The target is serine acetyltransferase from the Terrabacteria group.

Target sequence: MFNRLKEDIDNIMHKDPAIKSVMEVILYPSIHALLFHKVSHKLYKAKLYFLARLISQISRFLTGIEIHPGALIGRRVFIDHGMGVVIGETAEIGDNVTIYHGVTLGGVGTEQGKRHPSIGDNVIIGAGAKILGPIEIGENSKIGANSVVLKSVPKNKTVVGIPGKILEDII

Starting antibody Fv, numbered sequentially along each chain: VH: QVQLVQSGAEVKKPGASVKVSCKASGYKFTRYYIHWVRQAPGQGLEWMGRINAYDGDTKYAPRLQDRVTMTRDTSTSTVYMELSSLRSEDTAVYYCARGRAMTINYWGQGTTVTVSS VL: DVVMTQSPLSLPVTLGQPASISCKSSQSLVEDGVFTYVNWFQQRPGQSPRRLIYEVDSRDSGVPDRFSGSGSGTDFTLKISRVEAEDVGVYYCMQGTGYPQTFGQGTRLEIK

Structures and outcomes here are computed rather than measured, with each verdict resting on how a predicted interface scores.

What happens when light-chain E55I puts isoleucine in place of a CDR-L2 glutamate? Predicted affinity is lower than for the starting design, which remains the incumbent. The glutamate lies against target S152 and hydrogen bonds to both its side chain and its backbone. Isoleucine's side chain can make neither bond, which may be why the variant cannot be placed on the target with confidence.

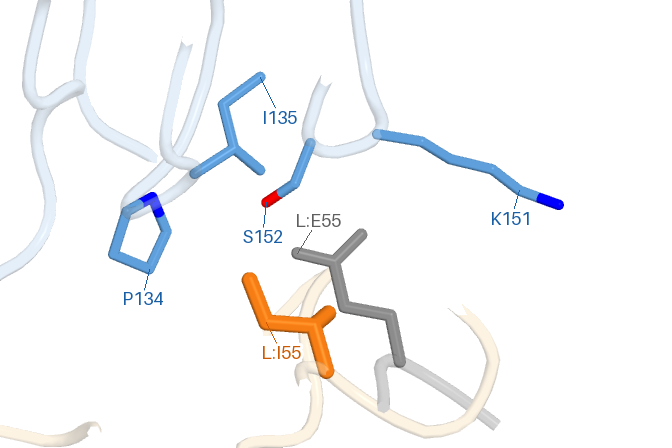
Light-chain E55I beside target P134, I135, K151 and S152, with the old side chain gray, the new one orange and target residues blue. Here and below, any dashes link polar atoms that lie close in one sampled model; the text follows the consensus of the predictions, so the two can differ.

How does light-chain Y54V fare, next door in the framework? It is inferior by the score and is dropped. The tyrosine only grazes target S152 and P154, yet with valine no reliable binding arrangement emerges. Such slight contacts do not explain the result; perhaps the ring supports the neighboring loop.

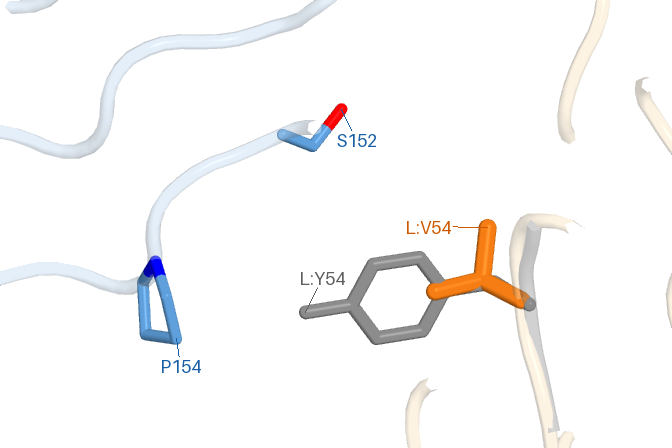
Light-chain Y54V, laid onto the incumbent's pose, near target S152 and P154.

What about heavy-chain R31Y, which trades a charge for an aromatic ring in CDR-H1? The mutation is predicted to be deleterious, so arginine stays. It rests on target G94 and forms salt bridges with target D95 and D121, whereas the variant's placement is uncertain. A neutral tyrosine is probably a poor substitute for a positive charge beside two aspartates.

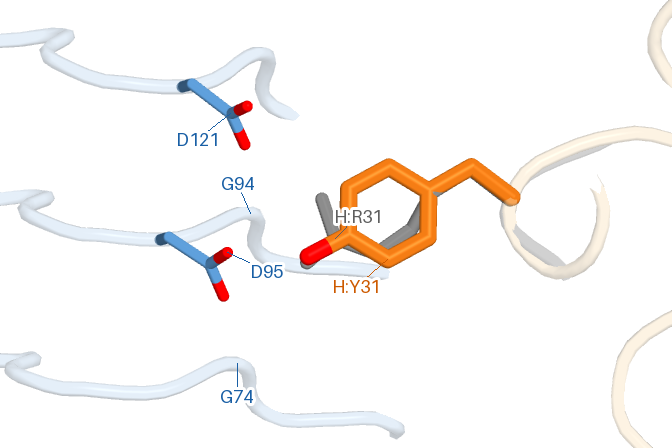
Heavy-chain R31Y, laid onto the incumbent's pose, near target G94, D95 and D121.

Suppose light-chain Y37L in CDR-L1 comes together with light-chain D57N in CDR-L2? This variant is expected to be a weaker binder, and the incumbent stands. The tyrosine sits against target P134, and the aspartate pairs with target K151. Leucine lacks the flat face that suits a proline ring, and asparagine lacks the charge for a salt bridge. The variant yields no dependable complex, and either loss could be responsible.

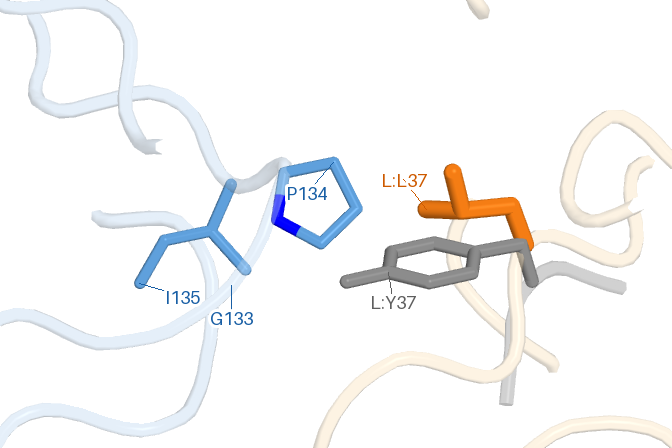
Light-chain Y37L with target G133, P134 and I135.

Where do light-chain F35L and Y37V, both in CDR-L1, leave the design? They leave it with lower predicted affinity, and neither is kept. The phenylalanine covers a nonpolar patch of target V108, L132, G133 and L150, beside the tyrosine on target P134. Smaller aliphatic side chains plausibly cover this surface less well, although the variant's position is too uncertain to show it, and the trial does not separate the two mutations.

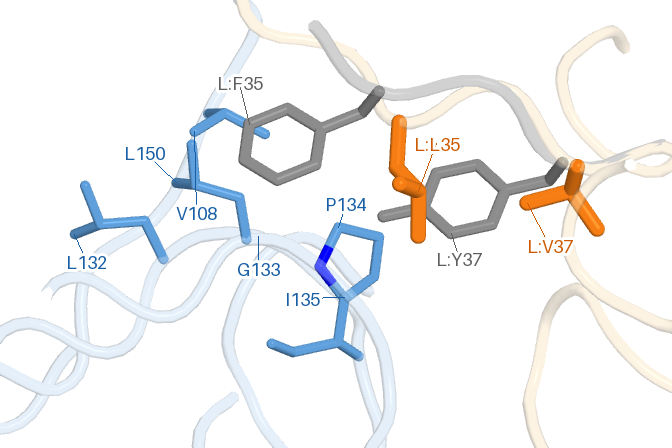
Light-chain F35L and Y37V with target V108, L132, G133, P134 and L150.

What follows from light-chain V34I in CDR-L1 plus light-chain G98Y in CDR-L3? The pair is predicted to be beneficial, and both enter the incumbent. Isoleucine keeps valine's contact with target L150 while offering a little more hydrocarbon. The glycine has no lasting contact, and the tyrosine replacing it just brushes target E111. Fuller packing or a less flexible loop might help, but neither mutation can be credited alone.

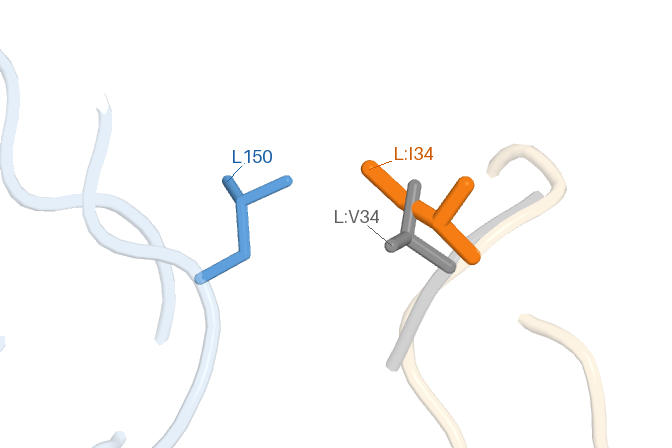
Light-chain V34I beside target L150.

How does heavy-chain D55Y in CDR-H2 compare with that design? It is superior by the score and becomes the incumbent. Where aspartate has no steady partner, tyrosine lies against target H41, Y44 and L72 and hydrogen bonds to the backbone of target G70. A large ring with a polar tip seems well suited to this surface, apparently outweighing the loss of heavy-chain R100's packing against target S118 and E136.

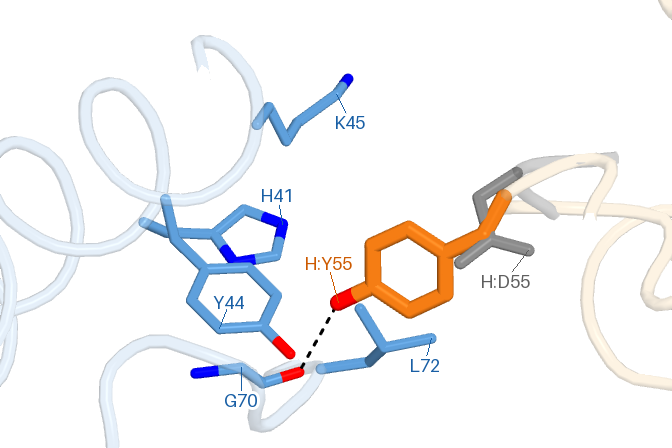
Heavy-chain D55Y, with the old binder laid onto the new pose, among target H41, Y44, K45, G70 and L72.

What is the effect of removing a CDR-L3 hydroxyl through light-chain Y98F? The mutation is predicted to be neutral, so tyrosine is retained. In the current incumbent, this residue's backbone hydrogen bonds to target Q112, while phenylalanine merely skims target E111. The similar outcome suggests that the hydroxyl contributes little.

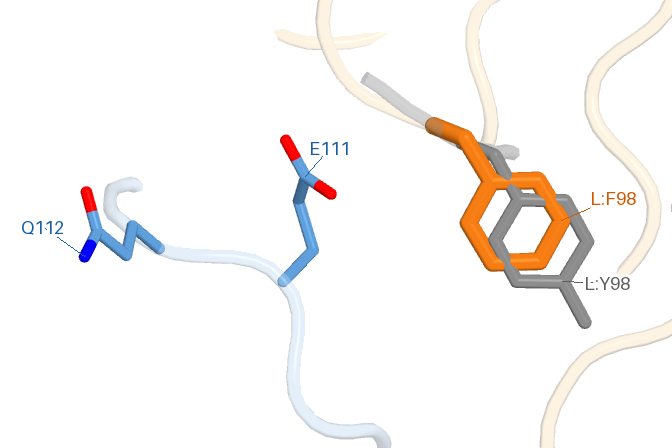
Light-chain Y98F near target E111 and Q112.

And light-chain Y99L, one step along the same loop? Predicted affinity is higher, and leucine is carried forward. The tyrosine's backbone hydrogen bond to target E111 gives way to leucine packing against target Q112. The backbone of light-chain T97 also gains a bond to that glutamine, and heavy-chain R100 again leans on target E136. Leucine may let the loop settle more closely around the glutamine.

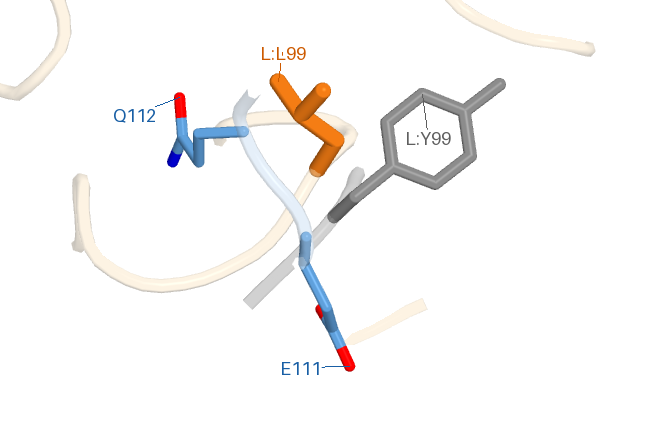
Light-chain Y99L near target E111 and Q112.

What if light-chain Y54K in the framework accompanies light-chain L99T in CDR-L3? The combination is inferior by the score and is set aside. Lysine keeps the tyrosine's faint touch on target S152 but not on P154. Threonine exchanges packing against target Q112 for backbone and side-chain hydrogen bonds to target E111. Meanwhile, target Q112 loses its hydrogen bonds from heavy-chain R50 and its contact with heavy-chain M102. The new bonds may not repay those losses, though the lysine could also be at fault.

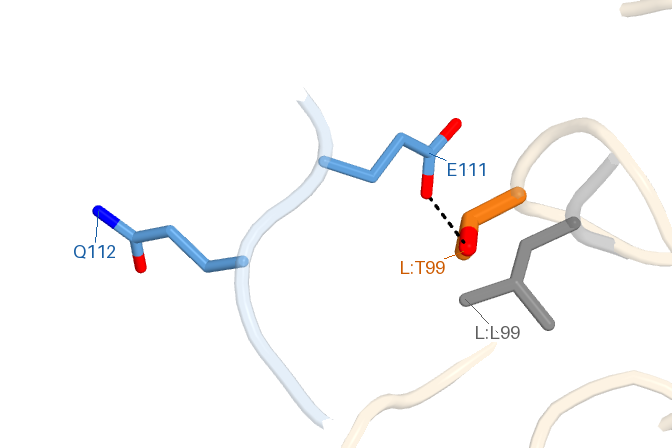
Light-chain L99T near target E111 and Q112.

How does the framework respond to light-chain Y54M alone? A weaker binder is expected, and tyrosine stays. Methionine grazes target S152 and loses the slight contact with target P154, which hardly accounts for the outcome. Since the variants with valine, lysine and methionine all fall behind, a structural role for the ring is a reasonable inference.

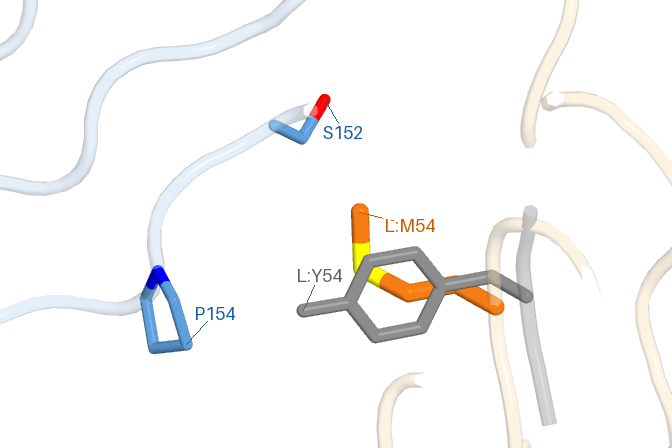
Light-chain Y54M near target S152 and P154.

What comes of light-chain E31L, which removes a charge from CDR-L1? This variant is expected to be a stronger binder and takes over as the incumbent. Glutamate scarcely reaches target G109 and T110, whereas leucine settles against target V108. It probably extends the nonpolar contact that light-chain F35 already makes with that valine.

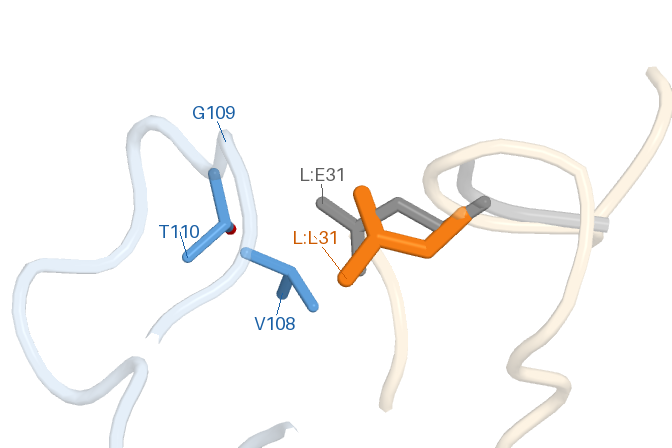
Light-chain E31L beside target V108, G109 and T110.

What does light-chain G96S do in CDR-L3? Predicted affinity is about the same, so glycine remains. Either residue hydrogen bonds to target Q112 through its backbone, which requires no side chain. Elsewhere, heavy-chain R100 gains contact with target S118 while light-chain T97 loses its bond to target Q112, changes that may offset each other.

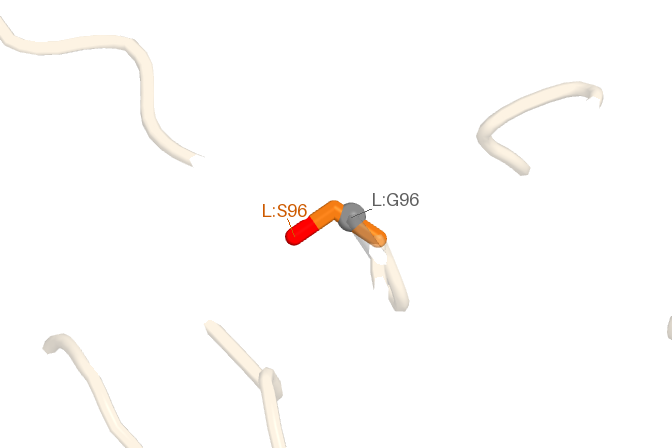
Light-chain G96S, with no target residue close enough to be drawn.

How does heavy-chain Y33D, an acid for a ring in CDR-H1, turn out? It is roughly level by the score and is not adopted. Tyrosine only brushes target K114, and aspartate finds no steady partner, so a nearby opposite charge does not guarantee a salt bridge. Light-chain Y98 gains packing against target E111, while heavy-chain R100 loses its packing against target E136 and light-chain T97 its bond to target Q112.

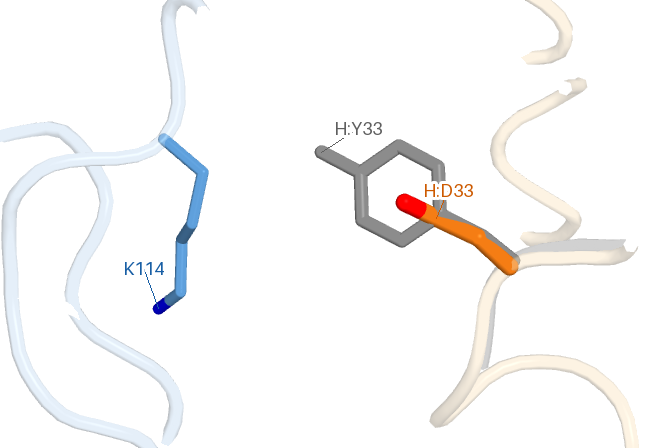
Heavy-chain Y33D near target K114.

What happens when heavy-chain Y54I in CDR-H2 joins light-chain E55W in CDR-L2? Predicted affinity is far lower, and the incumbent holds. The tyrosine hydrogen bonds to target H41 and lies against target H41, K45 and L72. The glutamate bonds to target S152 and, through its own backbone, to target K151. No trustworthy complex emerges for the variant. Isoleucine lacks the ring and hydroxyl, and tryptophan puts bulk where a carboxylate fits, so two separate sites may suffer, in unknown proportions.

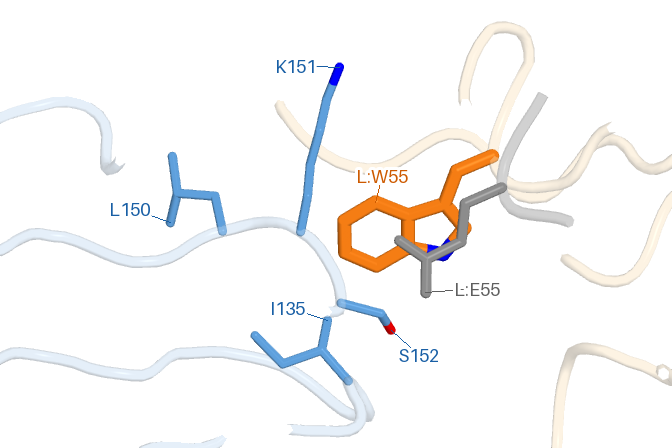
Light-chain E55W with target I135, L150, K151 and S152.

The best design overall carries heavy-chain D55Y and light-chain E31L, V34I, G98Y and Y99L. Its interface is modelled with confidence, and its predicted affinity is far higher than that of the starting design.

Final sequence: VH: QVQLVQSGAEVKKPGASVKVSCKASGYKFTRYYIHWVRQAPGQGLEWMGRINAYYGDTKYAPRLQDRVTMTRDTSTSTVYMELSSLRSEDTAVYYCARGRAMTINYWGQGTTVTVSS VL: DVVMTQSPLSLPVTLGQPASISCKSSQSLVLDGIFTYVNWFQQRPGQSPRRLIYEVDSRDSGVPDRFSGSGSGTDFTLKISRVEAEDVGVYYCMQGTYLPQTFGQGTRLEIK

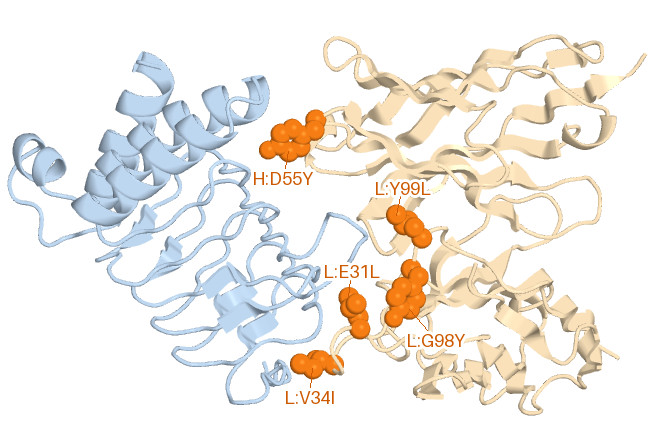
The whole final complex, with the target pale blue, the binder pale orange and side chains that differ from the start as orange spheres.

What, then, does this target want from a binder? On its nonpolar surfaces, the predictions favor rings and branched hydrocarbons. Heavy-chain Y54 and Y55 combine packing with hydrogen bonds around target H41 and L72. Light-chain L31, I34, F35 and Y37 cover the patch around target V108, P134 and L150. Light-chain L99 suits target Q112, which is also held by heavy-chain R50 and M102 and the CDR-L3 backbone.

At the polar sites, the favored design matches charges and hydrogen bonds. Heavy-chain K28 and R31 face target D95 and D121, heavy-chain R100 faces target E92 and E136, and light-chain D57 and E55 meet target K151 and S152. Of these binder residues, only heavy-chain R31 and light-chain E55 are tested singly.

The predictions disfavor replacing those two with uncharged, largely nonpolar side chains, shrinking the CDR-L1 aromatic pair together, or removing the ring of light-chain Y54, however slight its contact looks. They favor keeping these residues and adding well-fitted packing where a loop side chain has little to do.